Antibody Fv variants against a VOC family protein

The starting design was a 227-residue antibody Fv that could not be placed reliably on its target, a VOC family protein from the Terrabacteria group. All structures and binding effects described here were computed, and none is an experimental finding. Residues are numbered sequentially along each chain, and binder positions are marked VH or VL.

Target sequence: MQVMAMLPAADVGRAKDWYHRMLDLTPVEETENGDAWFETGGTKFLVYGSAFAGANQATAASVAVDDFEATISVLKSRGATFEDYDFGDELRTVDGVFTTPEGDMVAWLKDSEGNILAIMKPA

Starting design: VH: QVQLVQSGAEVKKPGASVKVSCKAFGYTFFIYLIHWVRQAPGQGLEWVGWIILELRYKRYAQKFQGRVTMTRDTSISTAYMELSRLRSDDTAVYYCARSDILDRYILDSWGQGTMVTVSS VL: DIQMTQSPSSVSASVGDRVTIACQASQYIDNYLNWYQQRPGKAPQLLIYAASSLQSGVPSRFSGSGSGTDFTLTINSLQPEDFATYYCQQGYSSSPTFGGGTKLEIK

Predicted complex (target, then binder):
């Protein structure tokens, strides 16, 4: 059984441009309604039109990467702005990066539609 | 959409340990916390701690420091809580519940509960 | 620890009534207050988060209000399925705590 992410967009065209520019992704399929299927790392996700886009303050998807620091550097060079959080000693970002006591790292950014994406290297 | 399924009831003697499991279904793309909350018979809810399935990060309530160990097996999307040196007042239903890492204490999905009975 | 005091500990009401349940924190918790419903023999379920935000799938007859230290859960037009115990919970500190619960009994 395979589960796929569904990401709402107020403007699917704008979202397609963002995923192309930021993540080097181009849709593998587009529907009659203009929604876009993407595929990366053997996993598919959908960007679809919705009036509820940008309403979710929780993480919408995680992006697992092989080289966290290189990925963050590339995204910054492409104009990404990483979210800063300060929940005290439980979760505090430094320059957009949360580091666990065990050394795991996570960064968060919003796509063009307000979906929160977590970038991480799995432990 | 998330479903949490817990292991079955346990009966233990004082001084023993118990390990309860919580398997997550339907959420493989998100970073989330698995909390443990217990409820003694006829009593209210008491937070025990949390662990992140995708990371090696966890927190325990001070009351349980030294007696609780939370672990995870990401290959089967399962969290575990082990409570050692059991005593009769540890008799309770133990729930797992989840939250998003950015909304750490909003427990939006709950397991069915695991009854742990400690008796001599 | 932040102590959460609920009142009343139990309440009896009729179908169709409006019921109000209070929750008080021992210190300032902003709006980091959640409400849960627990039906007999079942796990708790989230009703309201951030003091006043209704969880998806929860009927609109439920509402929450308050900030700081004093919070209220209101059930408009009580239904038979609302017979349960209700808990408040603060998420302000790194050690979340629950109120003692309010048992709602249908007359």
């Amino acid at each position: 059984m395979q589960v796929m992410a569904m990401l709402p967009a107020a403007d699917v065209g704008r979202a397609k441009d963002w995923y192309h520019r930021m993540l080097d992704l181009t849709p593998v399929e587009e529907t009659e309604n203009g929604d876009a299927w993407f595929e990366t790392g053997g996993t598919k996700f959908l960007v679809y039109g919705s009036a509820f886009a940008g309403a979710n303050q929780a993480t919408a998807a995680s992006v697992a990467v092989d080289d966290f620091e290189a990925t963050i550097s590339v995204l910054k060079s492409r104009g990404a702005t990483f979210e800063d959080y300060d929940f005290g000693d439980e979760l505090r970002t430094v320059d957009g990066v949360f580091t666990t006591p065990e050394g795991d790292m996570v960064a968060w950014l919003k796509d063009s539609e307000g979906n929160i994406l977590a970038i991480m290297k799995p432990a | 959409q998330v479903q949490l399924v817990q292991s079955g009831a346990e009966v233990k003697k004082p001084g023993a340990s118990v390990k309860v499991s919580c398997k997550a279904f339907g959420y493989t793309f998100f970073i989330y916390l698995i909390h443990w909350v217990r409820q003694a018979p006829g009593q209210g809810l008491e937070w025990v701690g949390w662990i992140i399935l995708e990371l090696r990060y966890k927190r325990y309530a001070q009351k349980f420091q030294g007696r609780v160990t939370m672990t995870r097996d990401t290959s089967i999307s399962t969290a575990y809580m082990e409570l050692s040196r059991l005593r009769s007042d540890d008799t309770a239903v133990y729930y797992c519940a989840r939250s998003d890492i950015l909304d750490r204490y909003i427990l939006d999905s709950w397991g069915q509960g695991t009854m742990v009975t400690v008796s001599s | 620890d932040i102590q959460m005091t609920q009142s009343p500990s139990s309440v009896s009401a009729s179908v169709g009534d409006r019921v109000t349940i209070a929750c008080q924190a021992s210190q300032y918790i902003d709006n980091y207050l959640n409400w849960y419903q627990q039906r007999p023999g079942k796990a708790p379920q989230l009703l309201i988060y951030a003091a006043s935000s209704l969880q998806s799938g929860v009927p609109s007859r439920f509402s929450g209000s308050g900030s700081g230290t004093d919070f209220t859960l209101t059930i408009n037009s009580l239904q038979p399925e609302d017979f349960a115990t209700y808990y408040c919970q603060q998420g302000y500190s790194s050690s979340p705590t629950f109120g003692g619960g309010t048992k709602l009994e249908i007359k």

The first variant carried tyrosine in place of VH Ile101, and the predicted verdict was an impaired binder. The mutation put a larger aromatic side chain into CDR-H3. Neither design had a dependable binding geometry, so contacts could not explain the decline. The starting design remained the incumbent, the best design so far.

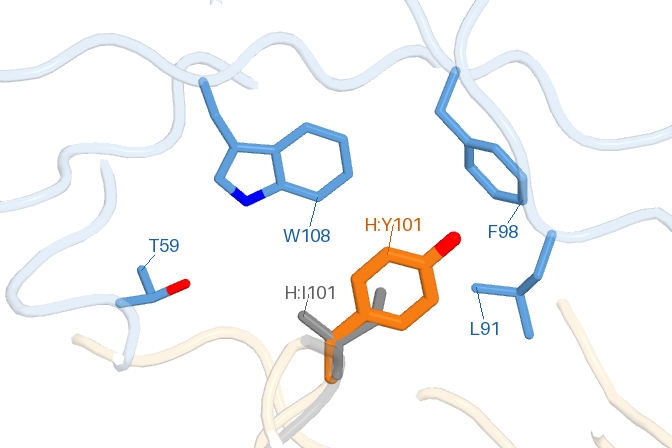
VH Ile101 (old side chain, gray) and tyrosine (new, orange), with target Thr59, Leu91, Phe98 and Trp108 in blue. Each close-up shows one of several predicted models, with close polar atoms joined by dashes; the description keeps to bonds found in a majority of the models.

With asparagine in place of VH Arg59 and valine in place of VH Leu102, the complex was predicted to be less stable. One mutation removed a positive charge from CDR-H2, and the other shortened a hydrophobic side chain in CDR-H3. The placement stayed uncertain and the two effects could not be separated. Neither was kept.

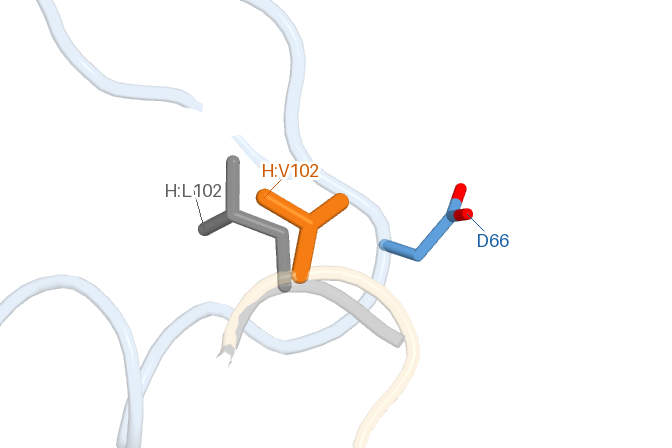
Valine in place of VH Leu102, with target Asp66 and the earlier binder superimposed on the variant's pose.

Glutamine in place of VH Glu54 made the binder far superior to the incumbent in predicted binding. The Fv now took up a defined position, in which this CDR-H2 residue only grazed target Met120, too little contact to explain so large a gain. Glutamine is about the size of glutamate but uncharged, and the neighboring VH Leu55 lay against target Asp104, so the mutation may have relieved repulsion or the cost of burying a charge. This variant became the incumbent.

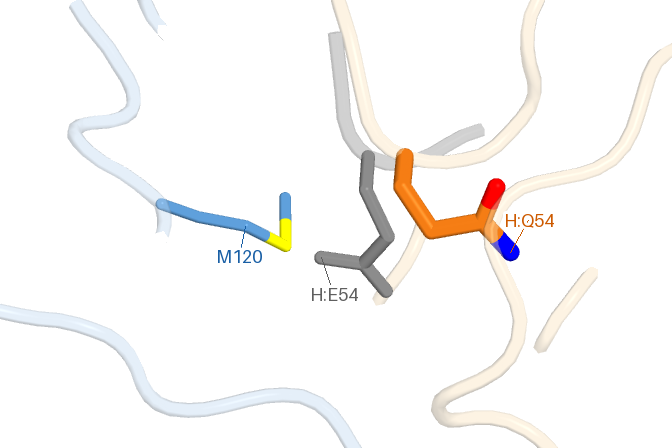
Glutamine in place of VH Glu54, with target Met120.

When leucine was put in place of VH Asp103, computed binding stayed about level. The CDR-H3 aspartate had only brushed target Gln57, whereas leucine rested against Gln57 and Ala58. Elsewhere, VH Ile31 lost its packing with target Trp108, which may have offset the added contact. The mutation was not adopted.

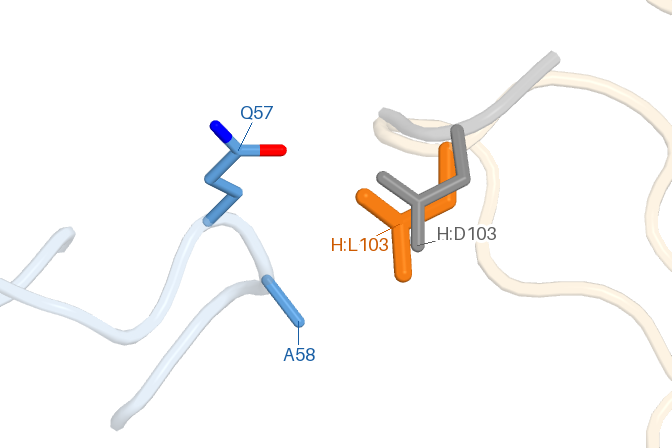
Leucine in place of VH Asp103, with target Gln57 and Ala58.

Lysine in place of VH Arg104, together with tryptophan in place of VL Tyr92, left the modelled hold on the target far looser. In the incumbent, the CDR-H3 arginine lay against target Phe87, and the CDR-L3 tyrosine lightly touched Gly88 in the same target loop. The variant could no longer be positioned reliably. Keeping a positive charge at one site and an aromatic ring at the other was not enough, although neither mutation could be blamed alone. Both were dropped.

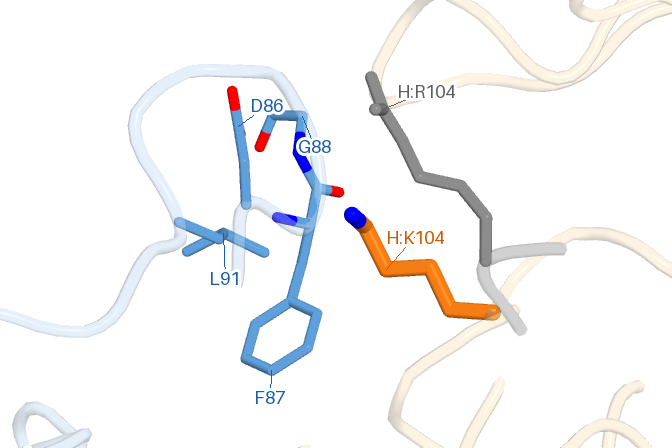
Lysine in place of VH Arg104, with the variant superimposed on the earlier pose and target Asp86, Phe87, Gly88 and Leu91 drawn.

Glycine in place of VH Asp103 was predicted to be roughly affinity-neutral. The faint contact with target Gln57 disappeared, as did the packing of VH Phe29 against target Met4 and of VH Ile31 against target Trp108. Since aspartate, leucine and glycine performed alike, this side chain probably contributed little. The incumbent stood.

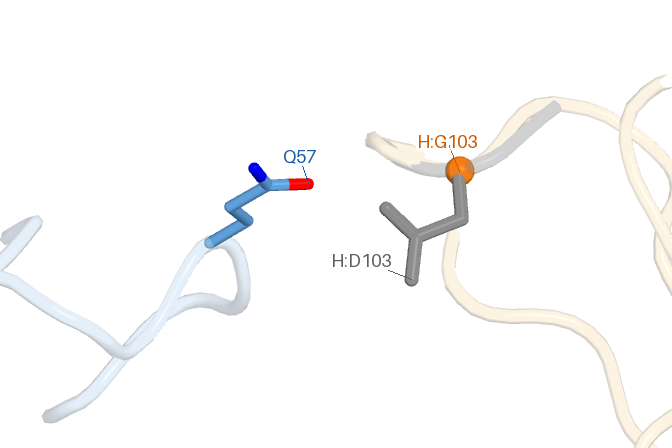
Glycine in place of VH Asp103, with target Gln57.

For tyrosine in place of VH Arg104, the computed verdict was a severely impaired binder. Where arginine had packed against target Phe87, tyrosine only skimmed Asp86 and Phe87. VH Tyr105 also lost its packing with target Phe87, VH Ile31 with target Trp108, and VH Arg56 with target Ala123. A long, flexible, positive side chain plausibly suited this acidic loop better than a rigid ring did. Arginine was retained.

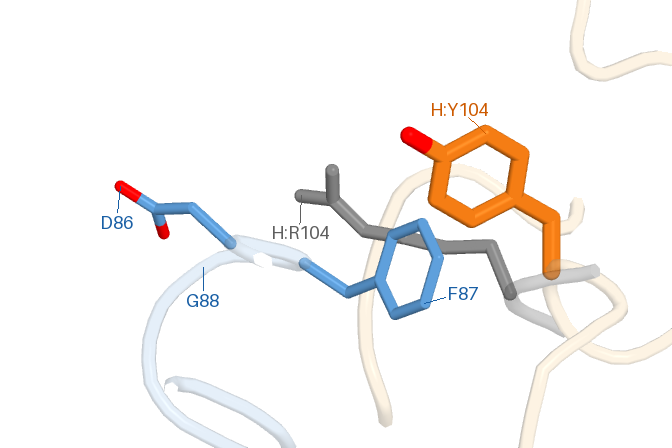
Tyrosine in place of VH Arg104, with target Asp86, Phe87 and Gly88.

Following the introduction of tryptophan in place of VH Thr28 and leucine in place of VH Trp50, the modelled complex was much less stable. In CDR-H1, a marginal contact with target Val3 grew into packing across Val3, Met4 and Ala5. In CDR-H2, leucine made no lasting contact where tryptophan had met target Leu91. VH Leu55 and Arg56 gained packing with target Thr100 and Asp104, respectively, while VH Ile31 and Tyr105 lost theirs with target Trp108 and Phe87. The hydrophobic contacts surrendered may have mattered more than those gained, but neither mutation was tested alone. The pair was discarded.

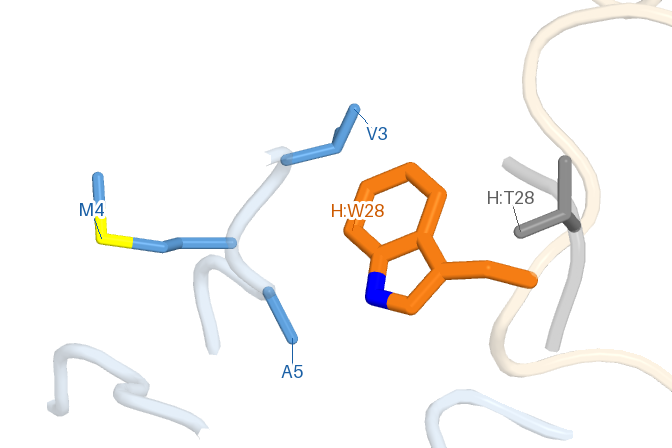
Tryptophan in place of VH Thr28, with target Val3, Met4 and Ala5.

Arginine in place of VL Ser94 was expected to make the binder far inferior to the incumbent. The CDR-L3 serine had nestled against target Asp89 and hydrogen-bonded to it, including through the backbone. Arginine traded these contacts for a salt bridge to Asp89 and packing against target Glu90. VH Trp50 shifted from target Leu91 to Glu90, VH Tyr57 also left Leu91, VH Ile31 moved from target Trp108 to Ala118, and VH Gln54 settled against target Met120. The bulkier residue apparently disturbed the fit of the loop by more than a charge pair could repay, and serine stayed.

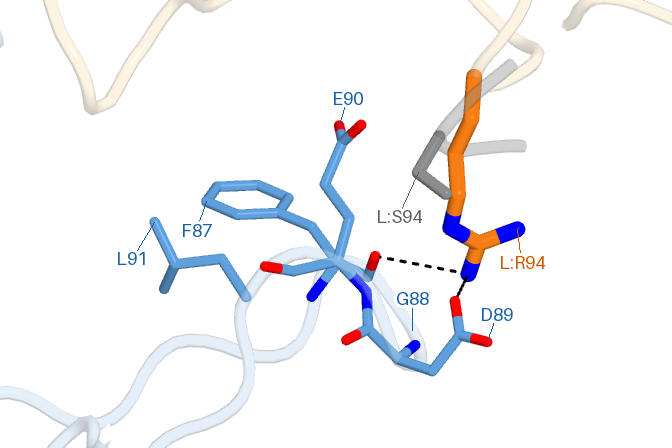
Arginine in place of VL Ser94, with the target loop from Phe87 to Leu91.

With glycine in place of VH Phe30 and phenylalanine in place of VH Leu55, predicted binding went up. In CDR-H1, the old ring had rested on target Thr59 and Ala60, while glycine made only glancing contact with Thr59 and Ser62. In CDR-H2, phenylalanine kept leucine's contacts with target Asp104 and Val106 and extended to Met120 and Pro122. VH Arg104 gained packing with target Asp86, though VH Ile31 lost its packing with target Trp108 and Met120, and VH Arg56 lost a backbone hydrogen bond to target Asp104. Fuller coverage of a largely hydrophobic patch was a plausible cause, but the credit could not be divided. Both mutations joined VH Gln54 in the new incumbent.

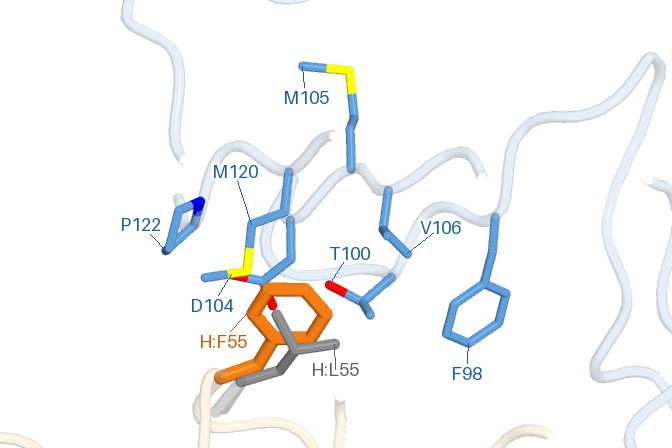
Phenylalanine in place of VH Leu55, with target residues including Asp104, Val106, Met120 and Pro122.

Glutamate in place of VH Gly30 loosened the predicted hold on the target. Like glycine, it only grazed target Thr59 and Ser62, adding a light touch on Ala58. VH Phe29 gained packing with target Ala61, but VH Ile101 lost it with target Phe98. A carboxylate with no evident partner may have been costly here, or the loop may have needed glycine's flexibility. Glycine was kept.

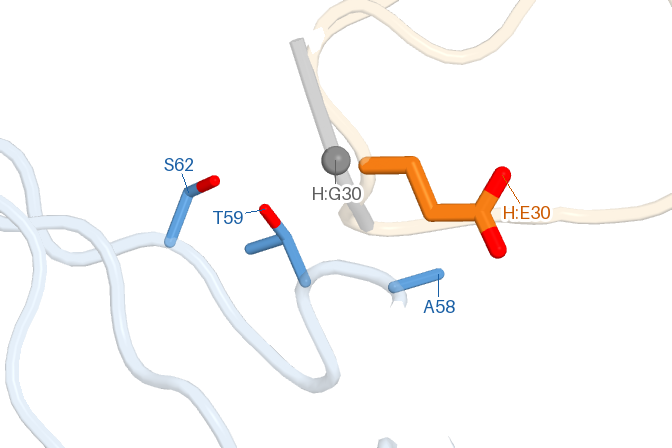
Glutamate in place of VH Gly30, with target Ala58, Thr59 and Ser62.

Leucine in place of VH Ile31 was computed to be affinity-reducing. The CDR-H1 isoleucine had sat loosely near target Ser62, Trp108 and Met120, whereas leucine pressed against Ala118. VH Tyr27 gained packing with target Ala5 and a hydrogen bond to the backbone of target Ala60. However, VH Trp50 slid from target Leu91 to Glu90, VH Tyr57 left Leu91, and VH Ile101 lost its packing with target Phe87. A change in branching alone thus seemed to spread across the interface, and it was not carried forward.

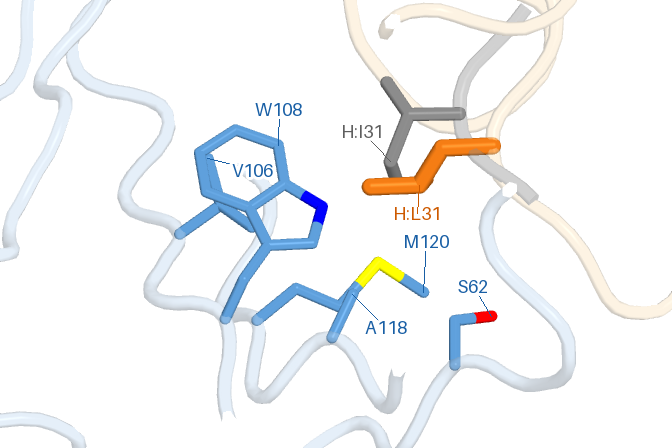
Leucine in place of VH Ile31, with target Ser62, Val106, Trp108, Ala118 and Met120.

For leucine in place of VH Tyr57, the prediction was an essentially equivalent binder. The CDR-H2 tyrosine had covered target Leu91, Thr100 and Pro101, of which leucine kept only Thr100. VH Arg56 gained packing with target Glu102, while VH Arg104 lost it with target Asp86. The ring's wider reach appeared dispensable, but without a gain the incumbent stayed unchanged.

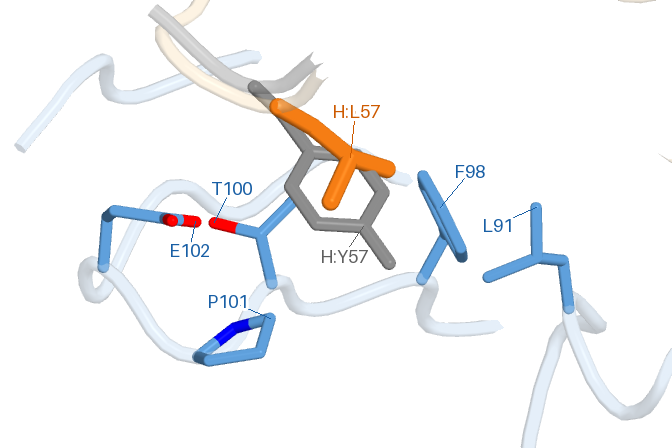
Leucine in place of VH Tyr57, with target Leu91, Phe98, Thr100, Pro101 and Glu102.

With leucine in place of VH Ile52 and tyrosine in place of VL Ser94, the complex was predicted to be far less stable. The CDR-H2 position lost its slight contact with target Phe98. Tyrosine exchanged serine's close fit to target Asp89 for hydrogen bonds to the backbone of Phe87 and Asp89 and packing against Gly88 and Glu90. VH Trp50 moved to target Glu90, and VH Tyr57 bonded to that residue's backbone and met target Phe98. Both left target Leu91, and VH Ile101 lost its packing with target Phe87. The resemblance to the VL Arg94 variant suggested that bulk at this position was again disruptive, although VH Leu52 could have contributed. Neither mutation was retained.

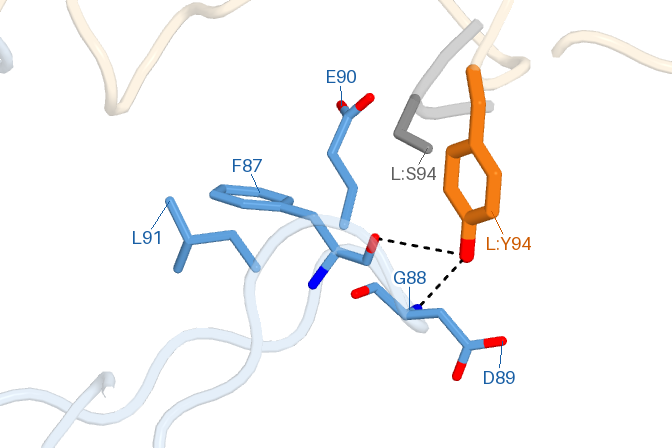
Tyrosine in place of VL Ser94, with the target loop from Phe87 to Leu91.

The best design overall carried VH Gly30, Gln54 and Phe55. It was predicted to bind far better than the starting design, and its interface was modelled with moderate confidence.

Final design: VH: QVQLVQSGAEVKKPGASVKVSCKAFGYTFGIYLIHWVRQAPGQGLEWVGWIILQFRYKRYAQKFQGRVTMTRDTSISTAYMELSRLRSDDTAVYYCARSDILDRYILDSWGQGTMVTVSS VL: DIQMTQSPSSVSASVGDRVTIACQASQYIDNYLNWYQQRPGKAPQLLIYAASSLQSGVPSRFSGSGSGTDFTLTINSLQPEDFATYYCQQGYSSSPTFGGGTKLEIK

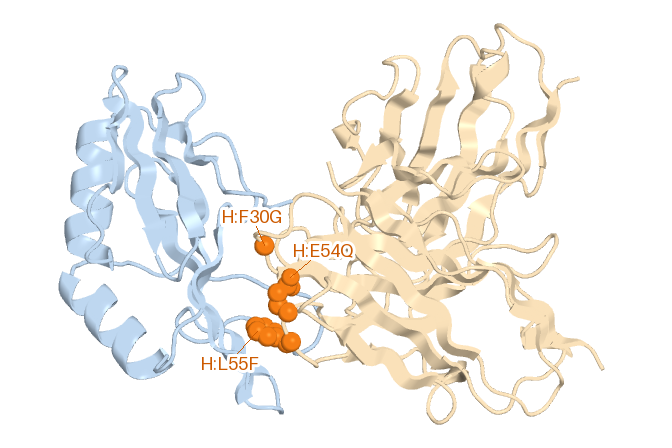
The final complex, with the target in pale blue, the binder in pale orange and the side chains that differ from the start as orange spheres.

Taken together, the predictions favored hydrophobic and aromatic side chains over the target's nonpolar patches. In CDR-H3, VH Ile101 met target Phe87, Phe98 and Trp108, and VH Leu102 met target Tyr85, Trp108 and Ile116. In CDR-H2, VH Trp50 and the more tolerant Tyr57 shared target Leu91, while VH Phe55, favored jointly with VH Gly30, covered target Asp104, Val106, Met120 and Pro122. VH Tyr27 and Phe29 lay against the target's N-terminal segment, and the latter also formed backbone hydrogen bonds with target Ser62.

Along the acidic target loop from Asp86 to Leu91, the predictions favored arginine at VH 104, which joined VH Tyr105 in packing against target Phe87 and bonding to the loop's backbone, and a small hydrogen-bonding serine at VL 94 facing target Asp89. Neutral glutamine was strongly preferred at VH 54, whereas VH 103 accepted very different residues. The predictions disfavored glutamate at VH 30 or 54, leucine at VH 31, tyrosine at VH 101 or 104, bulk at VL 94, and mutations that gained new contacts while drawing VH Trp50 off target Leu91.